The target is the L-lactate utilization operon repressor from Eubacteriales.

Target sequence: MNGMPVGNVLQKDHLYEQVADLLEQQILNNYEDGARLPSEQHLAEEYSVSRTIIRESLKLLKERGLIDSKTGSGSYVTRPEAQNIADVVYRIIQMDQIDYVSVFDMRMILEMESISRAVNHVTTAEMKEMEHLLELLKDPKLSNEKRSKYDFSFHYMIAKASGNPLLALMTEAIGTICQEMIHKAFLLQDSLQDSIARHNLIMNAIKARDEKAAKEAMRGHLERSKRNYEEYLQRQQEG

Starting binder: MRPPSSDFLAALRAFLDKARRRKDRVRRNFGGDPAGRALIRELAFLARLLEREIRREERRARRARR

Predicted starting complex, target first:
């Protein structure tokens, strides 16, 4: 009975994780890339912990990719640019040989979460920009490259308006793959008028601040986009 | 073929696993290379963002069950 293992004998180790979490919040909210952190002594005083705890906390922040150290010069914030993170996500998708069904499933999950969060947060200025993109998309003479770019921009603005930076990053990463799939789907006849109608349903639901309608409109749009790409693939197999 | 339900938490967990596995592979194969170290930092940062969002979504899921 007295020989039972102590449950959390590592209370000191838990403390350095707590300090690391607090420092992380400060870094994410208040520090620019390349900024120097206060000295270990200053941090120890600020958080009322030993320098040993601070060192372990800084080691954990380095493992999290948030800081780097220069011997004799201290610790510095290393904040990856959003584009670099989107590129990493993109490469993971490509190298894992994720098929188009998985890409569309991922897109559905991300964009449904994005629209659900965004519908009540899209500003008037953002709505005007989104409406402008939809007007550009109505032009039947628009090149496929521009059409794919404007379509992606509309969806990306919804992801940004969600207020969740991870949703915006993930949508950007998947958007490159989706643009290629959308381009091929637009080679099918009649897809332009259907796309215009489906984008309008999404926009109208956002203007009405109607989350249920916005989610239903987005789901229908994404399901049709997937079906169009599947039809393109079937024609390629036959030809 | 209909898409699956929007199980955002499950998707985050799957991608975190992929990011961690990729980080470990890069560390083993390219950890001594400057480009490899940069990629490890980027993967670590992505994994941390995913971990934070997973915790947030776990709290949302617990609240929704009440």
């Amino acid at each position: 009975m007295n020989g039972m293992p102590v449950g959390n004998v590592l209370q000191k180790d838990h403390l350095y994780e707590q300090v690391a979490d607090l420092l992380e919040q400060q870094i994410l909210n208040n520090y620019e890339d390349g900024a120097r952190l206060p000295s270990e002594q200053h941090l120890a005083e600020e958080y009322s912990v030993s320098r040993t705890i601070i060192r372990e906390s800084l080691k954990l922040l380095k493992e999290r990719g948030l800081i780097d150290s220069k011997t004799g010069s201290g610790s510095y914030v290393t904040r990856p640019e959003a584009q670099n993170i989107a590129d990493v996500v993109y490469r993971i998708i490509q190298m894992d040989q994720i098929d188009y069904v998985s890409v569309f499933d991922m897109r559905m999950i991300l964009e449904m979460e994005s629209i659900s969060r965004a519908v009540n947060h899209v500003t008037t200025a953002e709505m005007k920009e989104m409406e402008h993109l939809l007007e550009l998309l109505k032009d039947p003479k628009l090149s496929n490259e521009k059409r794919s770019k404007y379509d992606f921009s509309f969806h990306y603005m919804i992801a940004k308006a969600s207020g969740n930076p991870l949703l915006a990053l993930m949508t950007e990463a998947i958007g490159t793959i989706c643009q290629e799939m959308i381009h091929k789907a637009f080679l099918l006849q009649d897809s332009l008028q259907d796309s215009i109608a489906r984008h309008n349903l999404i926009m109208n639901a956002i203007k009405a601040r109607d989350e249920k309608a916005a989610k239903e409109a987005m789901r229908g749009h994404l399901e049709r986009s997937k079906r169009n790409y599947e039809e393109y693939l079937q024609r390629q197999q036959e030809g | 073929m209909r898409p699956p339900s929007s199980d955002f938490l499950a998707a985050l967990r799957a991608f975190l696993d992929k990011a961690r596995r990729r980080k470990d592979r890069v560390r083993r194969n390219f950890g001594g290379d400057p480009a490899g170290r940069a990629l490890i930092r980027e993967l670590a940062f992505l994994a941390r963002l995913l971990e934070r969002e997973i915790r947030r979504e776990e709290r949302r899921a617990r609240r929704a069950r009440r």

All structures and effects on binding described here come from computation, not measurement.

## Mutant 1: A19S, L46A

In the binder's first helix, Ala19 grazes target Ile92; in its second, Leu46 rests against target Ile85 and Val89. The two changes are predicted to be severely damaging, and the starting design stays. The mutant cannot be placed reliably on the target. Shortening the leucine probably leaves a hydrophobic gap, though the serine may contribute.

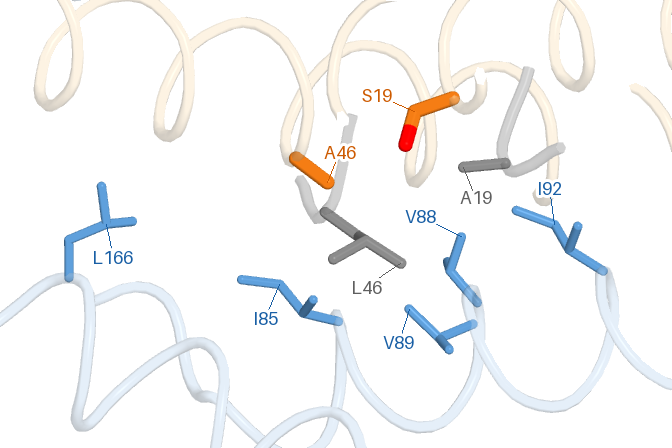
L46A and A19S, with old side chains in gray, new ones in orange, and target residues including Ile85, Val89 and Ile92 in blue. In every panel, a dashed line is a polar contact in that particular model; the description keeps to bonds found in a majority of the models.

## Mutant 2: R2L, D7E

Both changes fall in the binder's N-terminal loop, where Arg2 has no consistent partner and Asp7 brushes target Ile109. Predicted affinity is essentially unchanged, so neither is kept. Leu2 reaches target Glu211, a modest partner for a hydrocarbon side chain, while Glu7 stays at the fringe of Ile109.

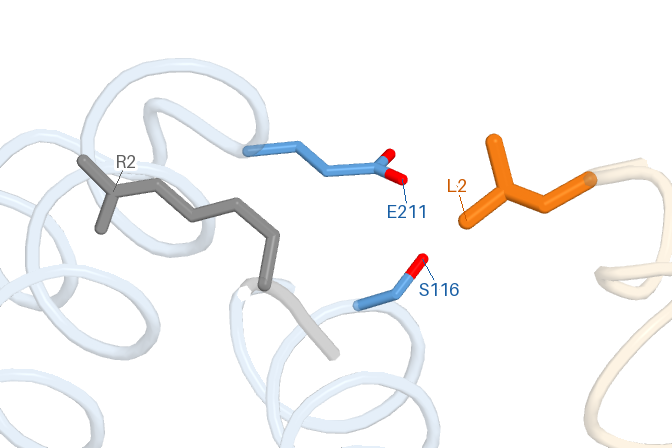
R2L near target Ser116 and Glu211, with the old binder overlaid on the new pose.

## Mutant 3: F15Y, L43K

Binder Phe15, in helix 1, nestles among target Val89, Ile92, Ile93 and Met170, and Leu43, in helix 2, covers target Val88. By the model, this mutant is far less likely to bind, and it is dropped. No dependable pose emerges. Burying a hydroxyl or a charge against these nonpolar residues should be costly, so either change could be responsible.

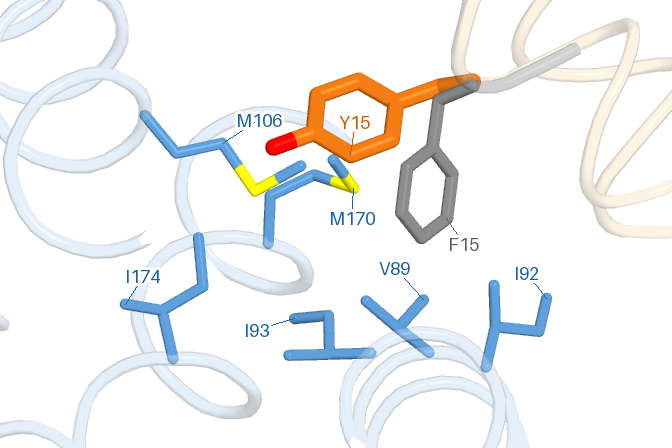
F15Y overlaid on the earlier pose, among target Val89, Ile92, Ile93 and Met170.

## Mutant 4: A11L, E57N

Ala11 in binder helix 1 touches target Ile109. Glu57 in helix 2 forms a salt bridge with target Arg117 but also lies near the like-charged Glu113. The modelled interface improves greatly, making this the best design so far. Leu11 spans target Met106, Ile109 and Leu110, and Asn57 hydrogen-bonds to Arg117. Fuller hydrophobic packing and relief of charge repulsion are both plausible reasons, and this mutant cannot separate them.

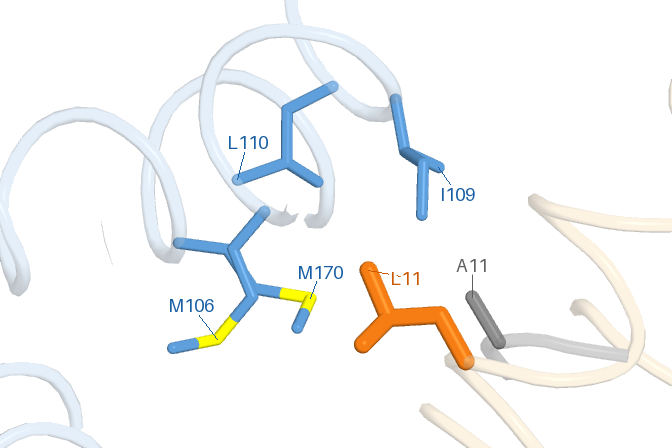
A11L beside target Met106, Ile109, Leu110 and Met170.

## Mutant 5: A14Y, A38K

Neither binder alanine, Ala14 in helix 1 or Ala38 in helix 2, makes a lasting target contact. Predicted affinity is higher, and both changes carry forward. Tyr14 hydrogen-bonds to target Asp96, while Lys38 only skims target Asn84. Elsewhere, binder Pro3 settles against target Ile98, and binder Asn57 loses its hydrogen bond. The tyrosine's reach to a polar partner seems the likelier contributor, although it is not tested alone.

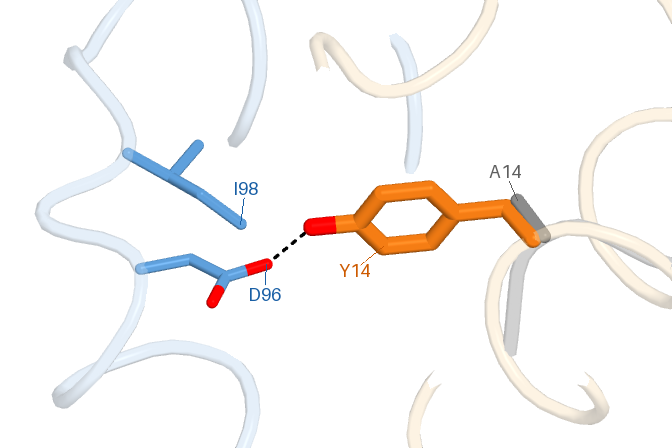
A14Y with target Asp96 and Ile98.

## Mutant 6: D7E, R22W

In the best design so far, loop residue Asp7 lightly touches target Ile109, and Arg22 in helix 1 just reaches target Ile92 and Met95. The pair is predicted to be tolerated, without benefit, and is left behind. Glu7 now leans on Ile109, and Trp22 spreads over target Val88, Arg91, Ile92 and Met95, while binder Pro3 leaves Ile98. That loss may offset the gains, but the contacts give no clear explanation.

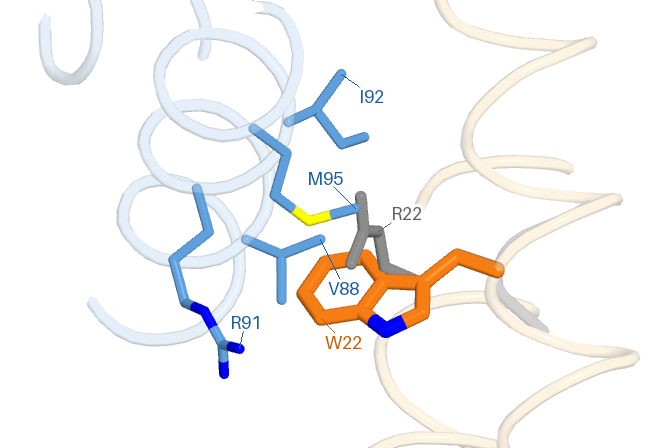
R22W alongside target Val88, Arg91, Ile92 and Met95.

## Mutant 7: F15L, L43F

Binder Phe15 now touches target Met106 as well as Val89, Ile92, Ile93 and Met170, and binder Leu43 still covers Val88. With their side chains exchanged, the modelled interface deteriorates, and the mutant is discarded. Phe43 adds target Ile92, but Leu15 retains only Met170. Leucine is probably too small to span this patch, and extra bulk at position 43 does not appear to compensate.

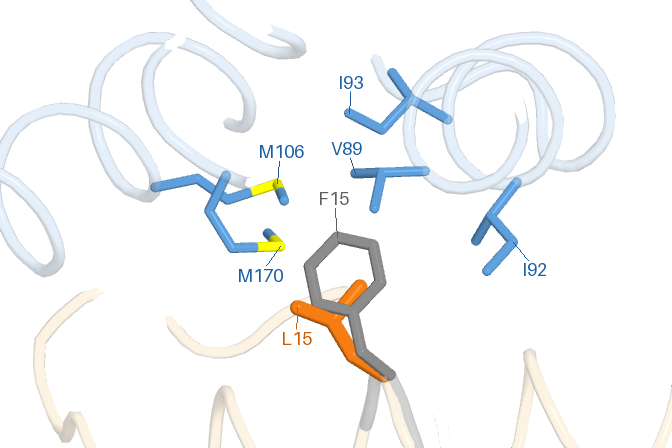
F15L amid target Val89, Ile92, Ile93, Met106 and Met170.

## Mutant 8: R52Q, R55K

On binder helix 2, Arg52 makes a salt bridge with target Glu24, and Arg55 has a glancing contact with target Asp21. The model finds binding about as likely as before, so the best design so far stands. Gln52 hardly reaches Glu24, Lys55 has no regular partner, and binder Phe45 and Arg48 lose some packing. The salt bridge seems dispensable, perhaps because water competes well for these charges.

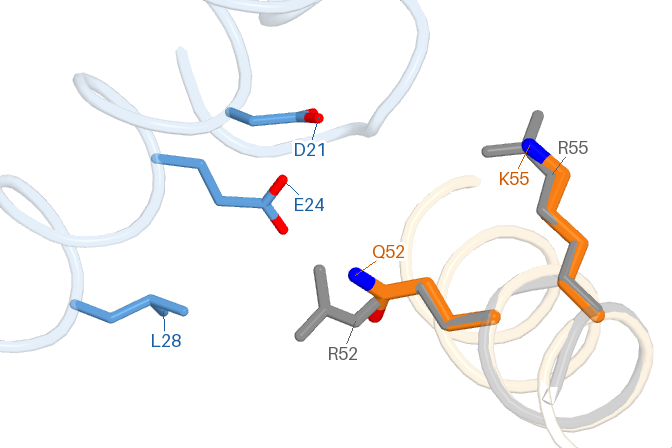
R52Q and R55K opposite target Asp21, Glu24 and Leu28.

## Mutant 9: F8Y, R41G, R48F, L49M

Phe8 in binder helix 1 lies against target Ile109, Glu113 and Leu167. In helix 2, Arg41 pairs with target Asp68, Arg48 bridges target Asp21 and Glu24 close to the like-charged Arg64, and Leu49 brushes target Leu166 and Leu169. Together the changes are predicted to be advantageous, and all four enter the best design so far.

Tyr8 keeps the same neighbours, and Gly41 makes only faint contact. Phe48 meets target Leu28, and Met49 fits against target Pro165, Leu166 and Leu169. The salt bridges rearrange: binder Arg2, Lys23 and Arg27 pair with target Asp99, Glu24 and Asp21, respectively, while binder Arg52 releases Glu24. Binder Phe45 also leaves target Leu66. Added hydrophobic packing, with other residues taking over the charge pairing, may explain the gain, but no single change can be credited.

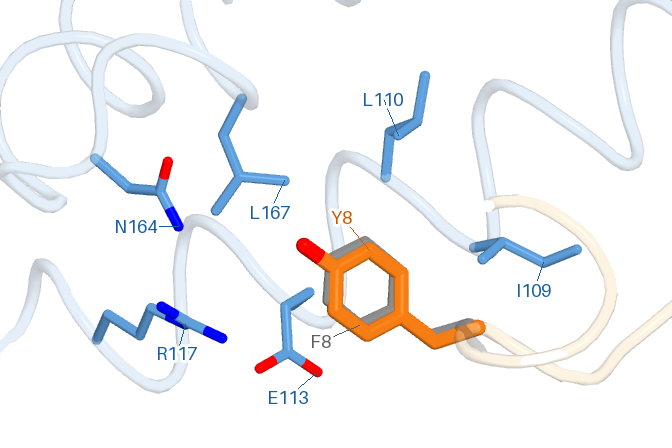
F8Y near target Ile109, Glu113 and Leu167, with the old binder overlaid on the new pose.

## Mutant 10: R37I, F45Y

In binder helix 2, Arg37 lies along target Leu60 and forms a salt bridge with Glu63, while Phe45 sits against target Arg79, Pro80 and Ile85. Predicted affinity holds level, and neither change is adopted. Ile37 contacts target Leu60, Glu63 and Arg64, perhaps making up in packing for the lost salt bridge. Tyr45 preserves the phenylalanine's contacts.

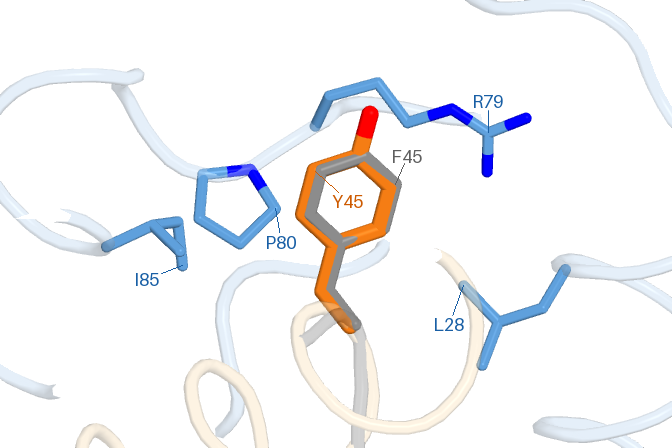
F45Y with target Leu28, Arg79, Pro80 and Ile85.

## Mutant 11: R2P, F45Y

The same change to Phe45 now accompanies one at binder Arg2, which pairs with target Asp99 and hydrogen-bonds to target Ser102. The modelled interface neither improves nor deteriorates, and the best design so far is retained. Pro2 makes no persistent contact, whereas Tyr45 keeps the ring's partners and adds target Leu28. Both mutants with Tyr45 suggest that this site has room for a hydroxyl.

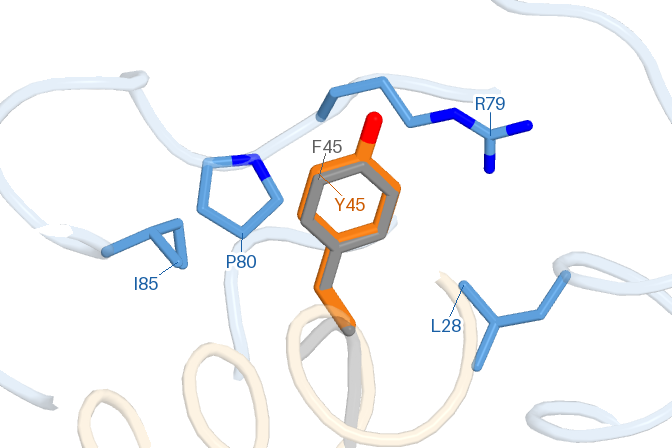
F45Y facing target Leu28, Arg79, Pro80 and Ile85.

## Mutant 12: F45W, L46Y, F48W, M49I

These changes cover the hydrophobic face of binder helix 2. Phe45 touches target Arg79, Pro80 and Ile85; Leu46 touches Ile85 and Val89; Phe48 touches Leu28; and Met49 touches Pro165, Leu166 and Leu169. Predicted affinity is lower, so none is kept.

Trp45 adds target Leu28, Tyr46 adds target Leu166, and Trp48 hydrogen-bonds to target Asn29 and the Leu28 backbone. Ile49, however, holds only Leu166. The shorter, branched isoleucine or crowding among the larger rings may outweigh the new contacts.

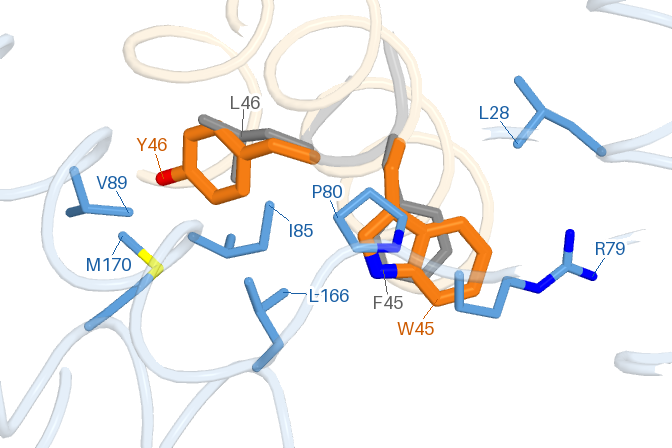
L46Y and F45W among target Leu28, Pro80, Ile85, Val89 and Leu166.

## Mutant 13: D7V, K23Y, F45E, E53T

Binder Asp7 skims target Ile109, Lys23 in helix 1 pairs with target Glu24, and Phe45 covers target Arg79, Pro80 and Ile85. Glu53 in helix 2 makes a salt bridge to target Arg117, hydrogen-bonds to Asn164 and rests on Leu166. The combination is predicted to be very damaging and is rejected. With no trustworthy pose, the cause is uncertain, but replacing the Phe45 ring with a charge and removing Glu53's polar network are the main suspects.

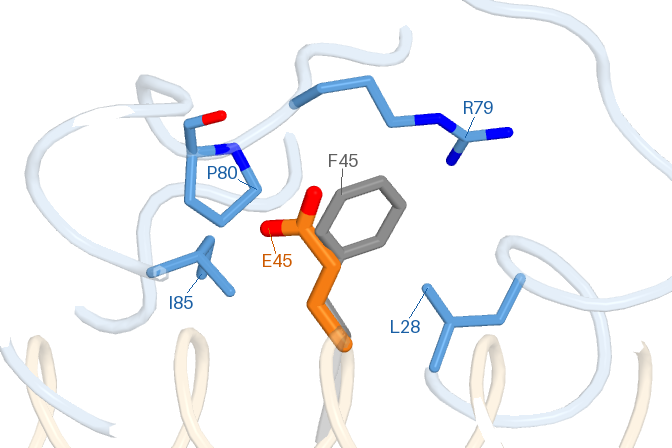
F45E overlaid on the earlier pose, beside target Leu28, Arg79, Pro80 and Ile85.

## Mutant 14: G41N, E42P, L46M, R60K

Along binder helix 2, Gly41 grazes target Arg64, Leu66 and Pro80, Glu42 meets target Pro80 and Ile85, and Leu46 meets Ile85 and Val89. Binder Arg60 pairs with target Glu113, near Arg117. This mutant is less likely to bind, by the model, and is set aside.

Asn41 hydrogen-bonds to the target backbone at Gly65 and Thr78, and both Pro42 and Met46 pack more widely. However, Lys60 disengages, and binder Arg37 loses target Leu60 and Glu63. The lost salt bridges may matter, as may strain from a proline within the helix.

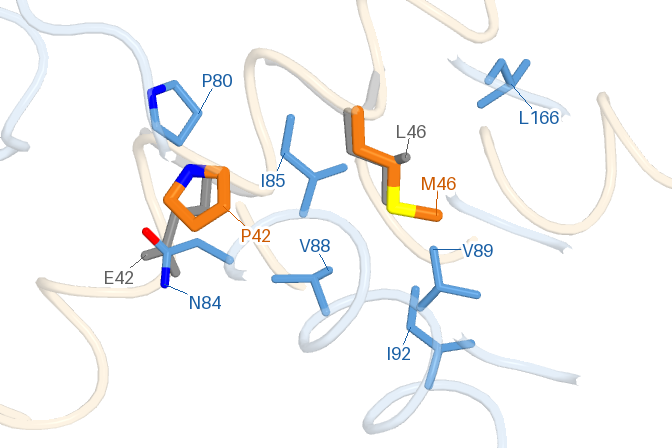
E42P and L46M near target Pro80, Ile85, Val88 and Val89.

## Mutant 15: Y8D, E42D

Binder Tyr8 lies across target Ile109, Glu113 and Leu167, and binder Glu42 against target Pro80 and Ile85. Predicted affinity is far lower, and both changes are dropped. The model settles on no convincing pose. Asp8 would remove a ring from hydrophobic neighbours and put a negative charge near Glu113, a plausible cause, although the shorter Asp42 may also hurt.

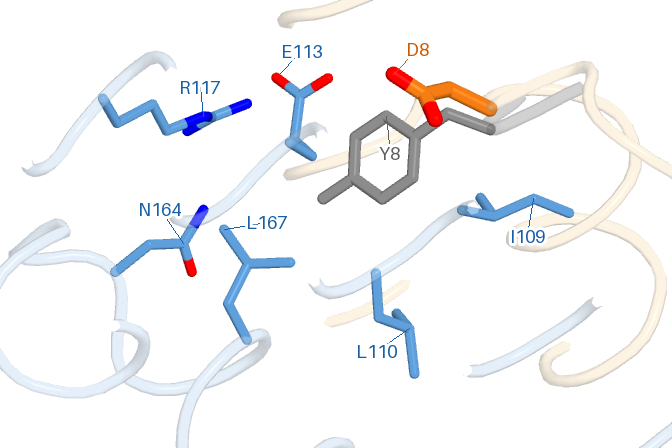
Y8D overlaid on the earlier pose, near target Ile109, Glu113 and Leu167.

## The final design and what the target favors

The best design overall is mutant 9, which carries F8Y, A11L, A14Y, A38K, R41G, R48F, L49M and E57N. Its interface is modelled with confidence, and its predicted affinity is far higher than the starting binder's.

Final binder: MRPPSSDYLALLRYFLDKARRRKDRVRRNFGGDPAGRKLIGELAFLAFMLEREIRRNERRARRARR

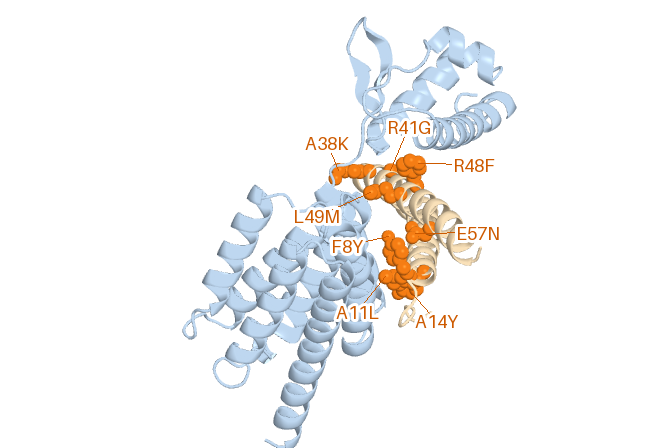
The final complex, with the target pale blue, the binder pale orange, and side chains that differ from the start as orange spheres.

The predictions favor two helices presenting a well-fitted hydrophobic face. On binder helix 1, that means an aromatic ring at 8 and leucine at 11 around target Ile109, and phenylalanine at 15 among target Val89, Ile92, Ile93 and Met170. On helix 2, it means leucines at 43 and 46 against target Ile85, Val88 and Val89, and phenylalanine or tyrosine at 45 over target Pro80. Phenylalanine at 48 covers target Leu28, and a flexible methionine at 49 reaches the patch around target Leu166.

Polar partners complete the modelled interface: binder Tyr14 and Lys18 with target Asp96, binder Glu53 with target Arg117 and Asn164, and binder Arg60 with target Glu113. Binder positions 2, 7, 22, 37, 52 and 55 appear more forgiving.

Because every change comes with others, these preferences remain inferences. The predictions argue against charges at binder positions 8, 43 and 45, smaller side chains at 15 and 46, a hydroxyl at 15, proline within helix 2, and enlarging several neighbouring residues at once. They favor side chains that match the local shape and polarity, and extra contacts alone do not ensure higher predicted affinity.